# Engineering an antibody Fv against a DUF4180 protein

A tyrosine on a helix anchors the site examined here, with an arginine beside it and a lysine and a nonpolar patch nearby. The target is a DUF4180 domain-containing protein from Enterobacterales, and the sequence may represent just one domain.

Target: MSYAVQQIHDLCLVVFAEAGPMLKDENDVSLFIAPAFEHEAGMIALPVNRLDATFFQLRSGIAGAVLQKFINYRLRVALLGDITPWLAKSNALQDFVREANRGEQVWFLPSLAELEQRLSA

Starting Fv: VH: QVQLQQPGAELVKPGASVKLSCKASGYTFTDYNIHWVKQRPGRGLEWIGRINVEFLLIAYNEKFKSKATLQVDKPSSTAYMQLSSLTSEDSAVYYCARGDVSGEIDFDYWGQGTTLTVSS VL: QAVVTQESALTTSPGETVTLTCRSSTGPITEGHFVNWVQEKPDHLFTGLIGGTSNRIPGVPARFSGSLIGDKAALTITGGQTEDEAIYFCALKLGKTSVFGGGTKLTVL

Backbone model:
Amino acid sequence: MSYAVQQIHDLCLVVFAEAGPMLKDENDVSLFIAPAFEHEAGMIALPVNRLDATFFQLRSGIAGAVLQKFINYRLRVALLGDITPWLAKSNALQDFVREANRGEQVWFLPSLAELEQRLSA
Amino acid sequence: QVQLQQPGAELVKPGASVKLSCKASGYTFTDYNIHWVKQRPGRGLEWIGRINVEFLLIAYNEKFKSKATLQVDKPSSTAYMQLSSLTSEDSAVYYCARGDVSGEIDFDYWGQGTTLTVSS
Amino acid sequence: QAVVTQESALTTSPGETVTLTCRSSTGPITEGHFVNWVQEKPDHLFTGLIGGTSNRIPGVPARFSGSLIGDKAALTITGGQTEDEAIYFCALKLGKTSVFGGGTKLTVL
């Protein structure tokens, strides 16, 4: 699985490629935790096209289970890409994304450039 | 209550290998890491390595990377450390200890240690 | 390579407050080192006291507290008791590895 490693101030960031295995549920998180462990990363950046559609259907419980696993391992997560189609269908998802972006643990951002900008501020 | 059970002693010959066990009880084995620690008189405590039980992710002290192999058996809730090519310098007490998967709280519960004697 | 240094020995009396320290050769100790404190009593009886610099492990008496003081990590025993006579180790997380200090023998007279 392809990824790049970046250092931004004191944070080691692992950026996953758009091509690769899907993260369908919490059983797939080892694919992302292992590189973060190898590089002592504090954050991963994951393209949204690596996520199964059920992640964005909050009633599925997939988002909660996946994100909780990353929290337990003390990994911050940036989800990169356009999620407008799912936001348009769900007020609950809009609220979830808004609250996540106010915190430090999980961010939904359009691109790596915006993630880099936010980490540098 | 949380317990880590280790055999009290092992006697082995130089050049052999040994597999030390650490049986966990009183908690969900896959929710925590297991650490291994070496103690010799006058040499303090040396951290050997850690294994994440859930995903089998291992970190070793470089000094022990060619000496120790960490393993787990999830069905029996047992961690193992194999030590290879034994010499008298491997004679020590070896402990297993628990840590959380975040890495913030380590060494909260310890086994009673296995005394390994490497003797001709 | 990293050397973690502790006082070799300290003596206190019942009811007194004593502070044990832990110093790293690599520089100031920070919250990112996730300092752990461990007690060794006779016959190789090890128990964890403090993790993550200041978090008391469940069941540990409230007289034990952990902190950072200047460049060092500290374990403070407020109102020490005779059963606190033991060897105390700190451990630092340095990258993927952990490093133990040499241990402090605390005598309670």

Residues are numbered sequentially along each chain, not by an antibody convention. Binder residues are labelled VH or VL, and all others belong to the target. Every structure and every effect on binding was computed from a predicted interface, and none was measured.

In the starting model, VH CDR-H2 lay against helical residues V29, S30, I33, A34, F37, K69 and Y73. CDR-H3 met Y73 and the loop residue R74, while VL reached R74, F37, E38 and E40. Each step modified the running best and was compared with it.

## Step 1: VH I58W and V101Y

VH I58, in CDR-H2, only grazed F37, and VH V101, in CDR-H3, rested on Y73. Replacing both with aromatics sharply decreased predicted affinity, and the starting design was retained. No reliable binding pose emerged. Crowding is plausible, but either replacement could have been responsible.

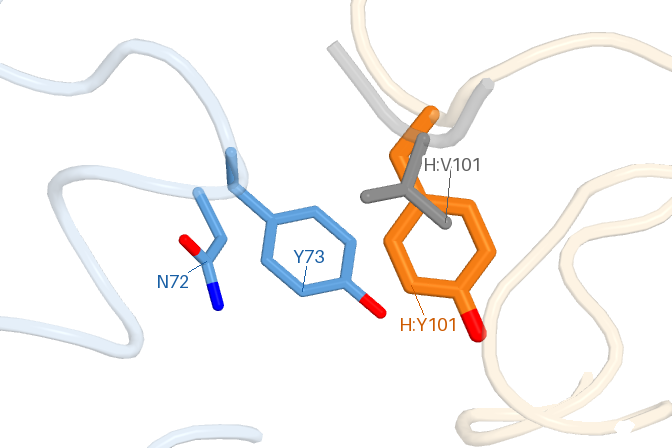
VH V101Y is overlaid on the earlier design's pose near N72 and Y73, with the old side chain gray, the new one orange and target residues blue. Throughout, dashed lines are the polar contacts of just the one model drawn; the text goes by what most predictions agree on, which may be fewer bonds.

## Step 2: VH L57V

VH L57, in CDR-H2, packed against A34 and F37. Shortening it to valine was predicted to be very harmful and was discarded. The model could not place this variant with confidence. Valine branches close to the backbone and may not reach the nonpolar surface that leucine covered.

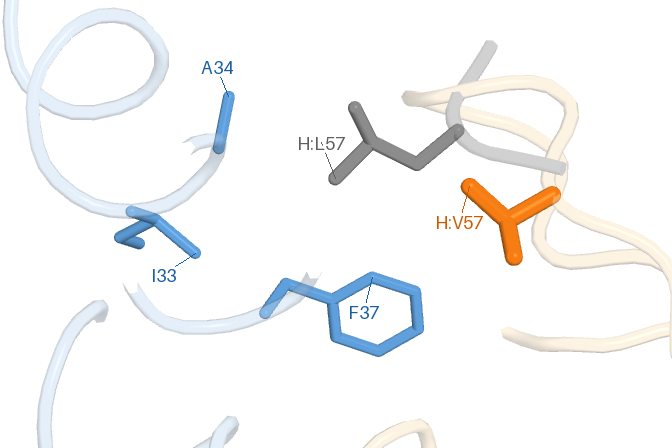
VH L57V is shown with target I33, A34 and F37.

## Step 3: VL F34D

VL F34, in CDR-L1, leaned against R74. With aspartate there, predicted affinity increased, and the variant became the running best.

VL D34 formed a salt bridge with R74. Meanwhile, VH E104 lost its packing and salt bridge with that arginine, and VH V101 gained contact with N72. The arginine had thus exchanged acidic partners, which suggests that a carboxylate was better placed on VL.

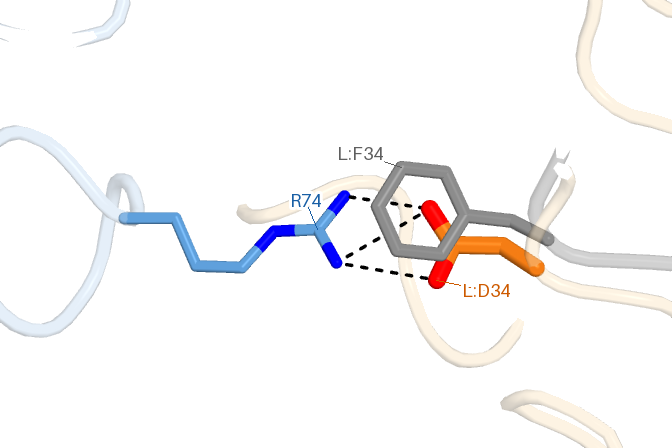
VL F34D is shown with target R74.

## Step 4: VH S102M and E104D

In CDR-H3, VH S102 packed against R74 and made a backbone hydrogen bond with it, whereas VH E104 now scarcely reached it. Methionine and aspartate at these positions were expected to reduce affinity greatly, and neither was kept. No dependable pose was found. Methionine may have been too bulky for the serine's place, although the replacements were not separated.

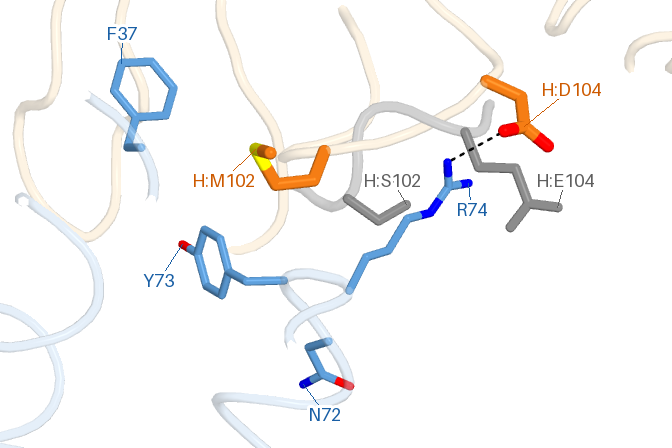
VH S102M and E104D are shown with target F37, N72, Y73 and R74.

## Step 5: VH E54G

VH E54, in CDR-H2, packed and formed a salt bridge with K69 and also hydrogen-bonded to Y73. Predicted affinity fell steeply with glycine, so the glutamate stayed. The variant had no convincing pose. Glycine removes the charge and makes a backbone more flexible, and either effect could have mattered.

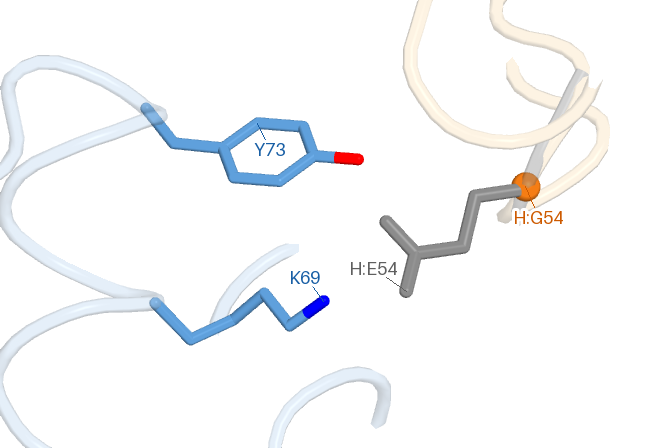
VH E54G is overlaid on the earlier design's pose near target K69 and Y73.

## Step 6: VH L57I

VH L57, still against A34 and F37, was exchanged for its isomer isoleucine. The replacement was predicted to be harmful and was dropped.

Isoleucine touched the same residues, so the contacts alone did not explain the decline. Like valine, however, it branches at the beta carbon, a shape that may fit this position less well than leucine.

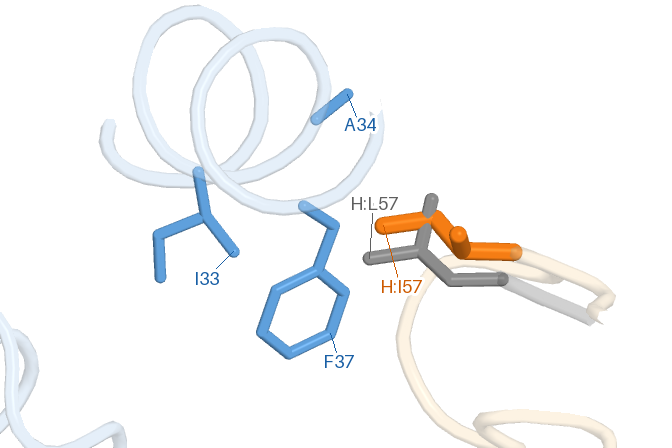
VH L57I is shown with target I33, A34 and F37.

## Step 7: VH N52D and D106S

VH N52, in CDR-H2, hydrogen-bonded to Y73, while VH D106, in CDR-H3, had no persistent target contact. Together, aspartate at 52 and serine at 106 were expected to enhance affinity, and both entered the running best.

VH D52 kept the hydrogen bond and also packed against Y73, while VH S106 remained out of contact. VH S102 gained packing on Y73 and a further hydrogen bond to R74, but VH E54 lost its bond to Y73. A carboxylate is a good acceptor for a tyrosine hydroxyl, which may have helped, though neither replacement can be credited alone.

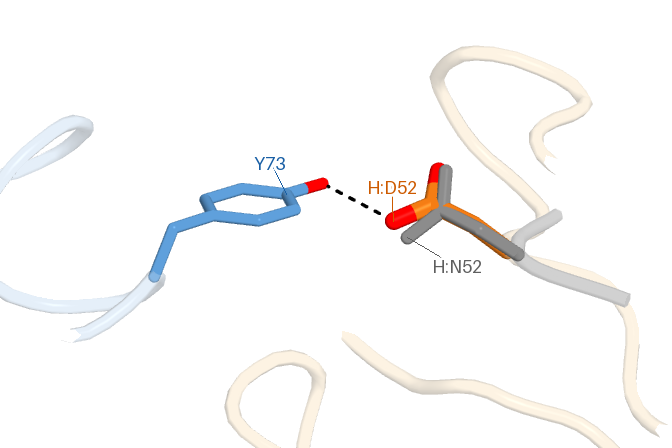
VH N52D is shown with target Y73.

## Step 8: VH S102I

VH S102 now packed against Y73 and R74 and was hydrogen-bonded to the arginine. Isoleucine brought a large decrease in predicted affinity and was rejected.

The packing survived, but the hydrogen bonds disappeared. VH V101 also lost N72, while VH E104 regained its salt bridge with R74. Together with step 4, this suggested that a large nonpolar side chain at VH 102 disturbs the fit of the loop.

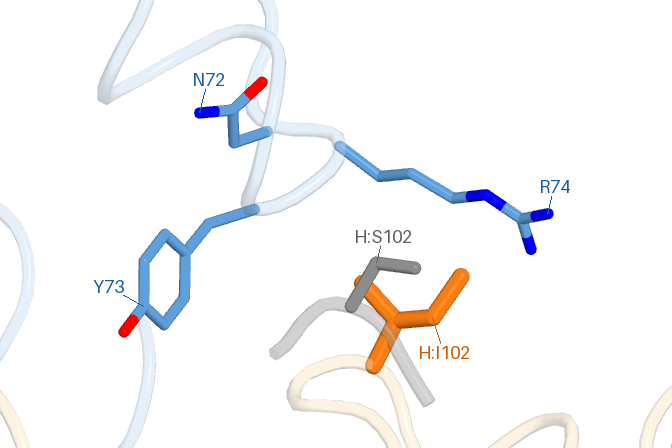
VH S102I is shown with target N72, Y73 and R74.

## Step 9: VH L57F and V101M

VH L57 touched A34 and F37, and VH V101 touched N72 and Y73. Enlarging them to phenylalanine and methionine was predicted to be strongly harmful, leaving the running best unchanged.

VH F57 extended its contacts to I33 and Y73, and VH M101 kept valine's partners. Elsewhere, VH F55 lost V29, VH S102 lost a hydrogen bond to R74, and VL K96 lost one to the E38 backbone. Added bulk at either position may have displaced its neighbours, so that wider local contact came at the expense of the whole interface.

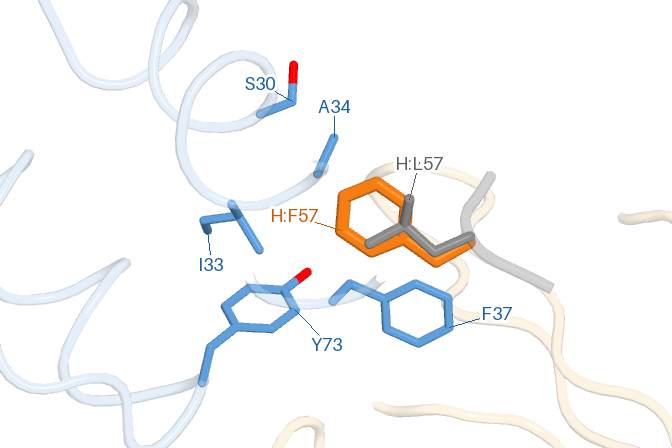
VH L57F is shown with target S30, I33, A34, F37 and Y73.

## Step 10: VH D52S and F55M

VH D52 packed and hydrogen-bonded with Y73, and VH F55, also in CDR-H2, spanned V29, S30, I33 and Y73. With serine and methionine in their places, predicted affinity decreased, and the pair was set aside.

VH S52 retained only the hydrogen bond, and VH M55 no longer reached V29. VH S102 lost its Y73 packing and its hydrogen bonds to R74, although VH E104 recovered a salt bridge there. Looser packing around the tyrosine is a possible cause, but the blame could not be divided.

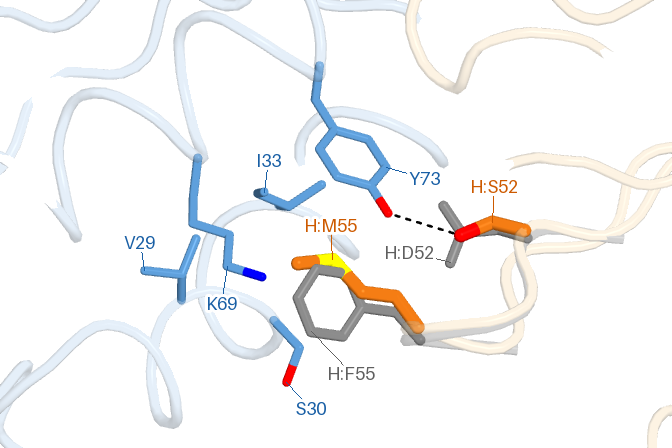
VH F55M and D52S are shown with target V29, S30, I33, K69 and Y73.

## Step 11: VL P28A

VL P28, in CDR-L1, made no lasting contact with the target. Alanine was predicted to be harmless but offered no advantage and was not adopted. It too stayed clear of the target, and a salt bridge that appeared between VL K96 and E38 brought no evident benefit.

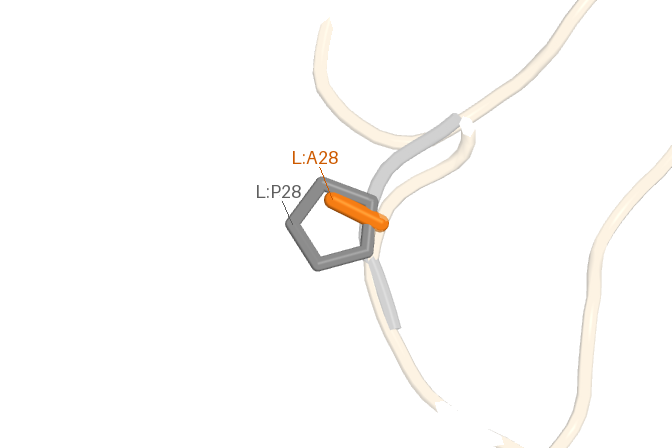
VL P28A is shown, with no target residue close enough to draw.

## Step 12: VL E31D

VL E31 was another CDR-L1 residue without a steady partner on the target. Shortening it to aspartate left predicted affinity essentially unchanged, and glutamate was retained. The replacement preserved the charge and made no regular contact, which probably explains the indifference.

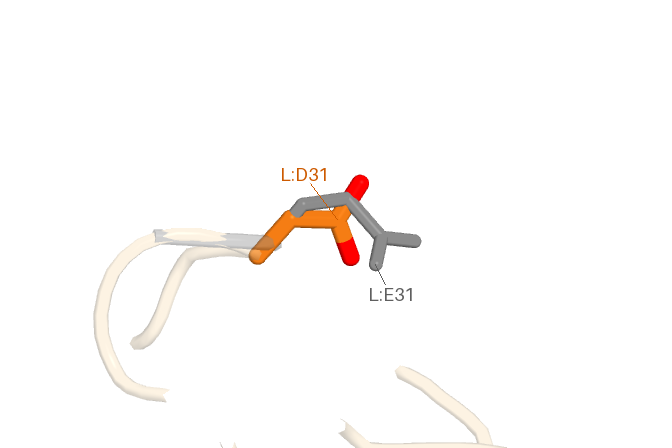
VL E31D is shown, with no target residue within drawing range.

## Step 13: VH E104Y

VH E104 only brushed R74. Tyrosine was expected neither to enhance nor to reduce affinity appreciably and was not carried forward. It did pack against R74, as aromatic rings often do with arginine. With VL D34 supplying the countercharge, this position apparently had little to add.

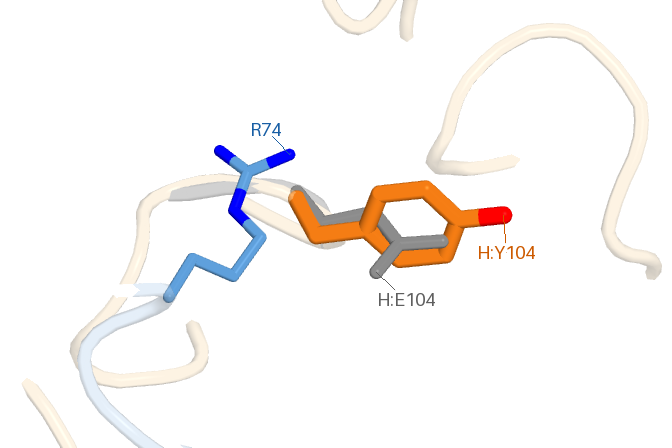
VH E104Y is shown with target R74.

## Step 14: VH N33V

VH N33, in CDR-H1, had no consistent target contact. Valine was predicted to be helpful and joined the running best.

VH V33 had no steady contact either, and VH S102 lost a hydrogen bond to R74, so the contacts did not account for the gain. Valine may have supported the neighbouring loops, but that is conjecture.

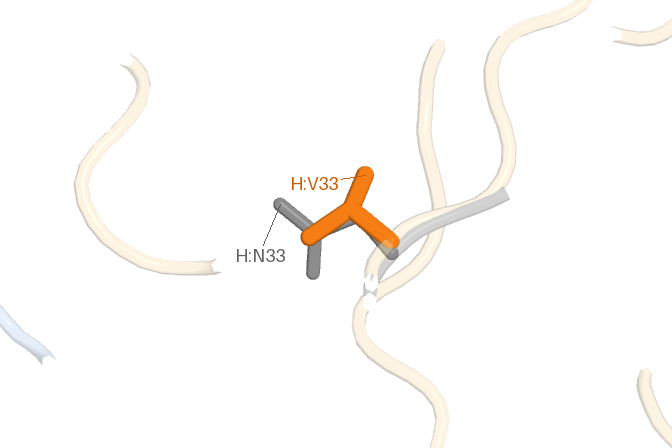
VH N33V is shown, with no target residue near enough to include.

## Step 15: VH F55V

VH F55 still covered V29, S30, I33 and Y73. Valine was expected to reduce affinity, so phenylalanine remained. The smaller side chain touched only S30. Being nonpolar was apparently not enough, since bridging this patch seemed to require the ring's length and breadth.

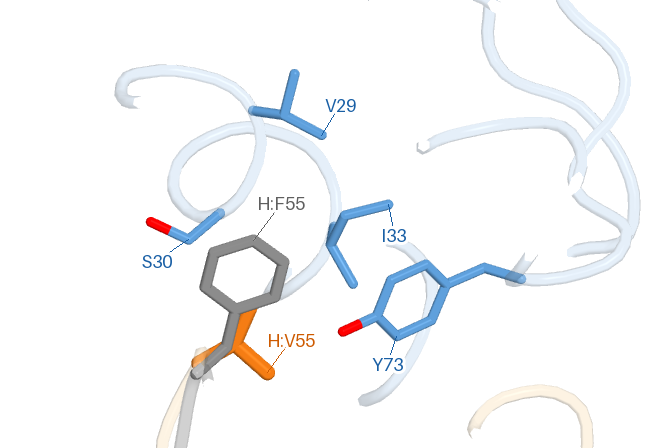
VH F55V is shown with target V29, S30, I33 and Y73.

## The resulting design

The best design came from step 14 and carried VH N33V, N52D and D106S with VL F34D. Its interface was modelled confidently, and its predicted affinity was far above that of the starting Fv.

Final Fv: VH: QVQLQQPGAELVKPGASVKLSCKASGYTFTDYVIHWVKQRPGRGLEWIGRIDVEFLLIAYNEKFKSKATLQVDKPSSTAYMQLSSLTSEDSAVYYCARGDVSGEISFDYWGQGTTLTVSS VL: QAVVTQESALTTSPGETVTLTCRSSTGPITEGHDVNWVQEKPDHLFTGLIGGTSNRIPGVPARFSGSLIGDKAALTITGGQTEDEAIYFCALKLGKTSVFGGGTKLTVL

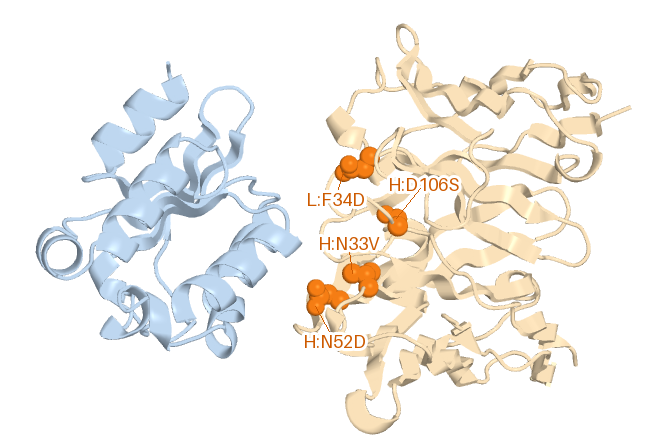
The final complex is shown with the target pale blue, the binder pale orange and side chains that differ from the start as orange spheres.

## What this target wants from a binder

The predictions favor acidic side chains facing the target's basic and hydrogen-bonding groups: VL D34 at R74, VH E54 at K69 and VH D52 at Y73, although the last was only ever changed alongside another residue. On the nonpolar helical face, they favor a broad aromatic at VH 55, reaching from V29 to Y73, and leucine at VH 57, against A34 and F37.

Near N72, Y73 and R74, the models favor compact residues, with valine at VH 101 and serine at VH 102. Valine at VH 33 is preferred for reasons that remain unclear. VH R50 packed against F37, and VL K96 met F37, E38 and E40, but neither was varied. VL 28, VL 31 and VH 104 each tolerated a single replacement.

The predictions argue against removing the partner of K69, shrinking VH 55, placing beta-branched residues at VH 57 or putting nonpolar bulk at VH 102. Enlarging VH 57, 58 or 101 also looks risky, though that was tried only in pairs.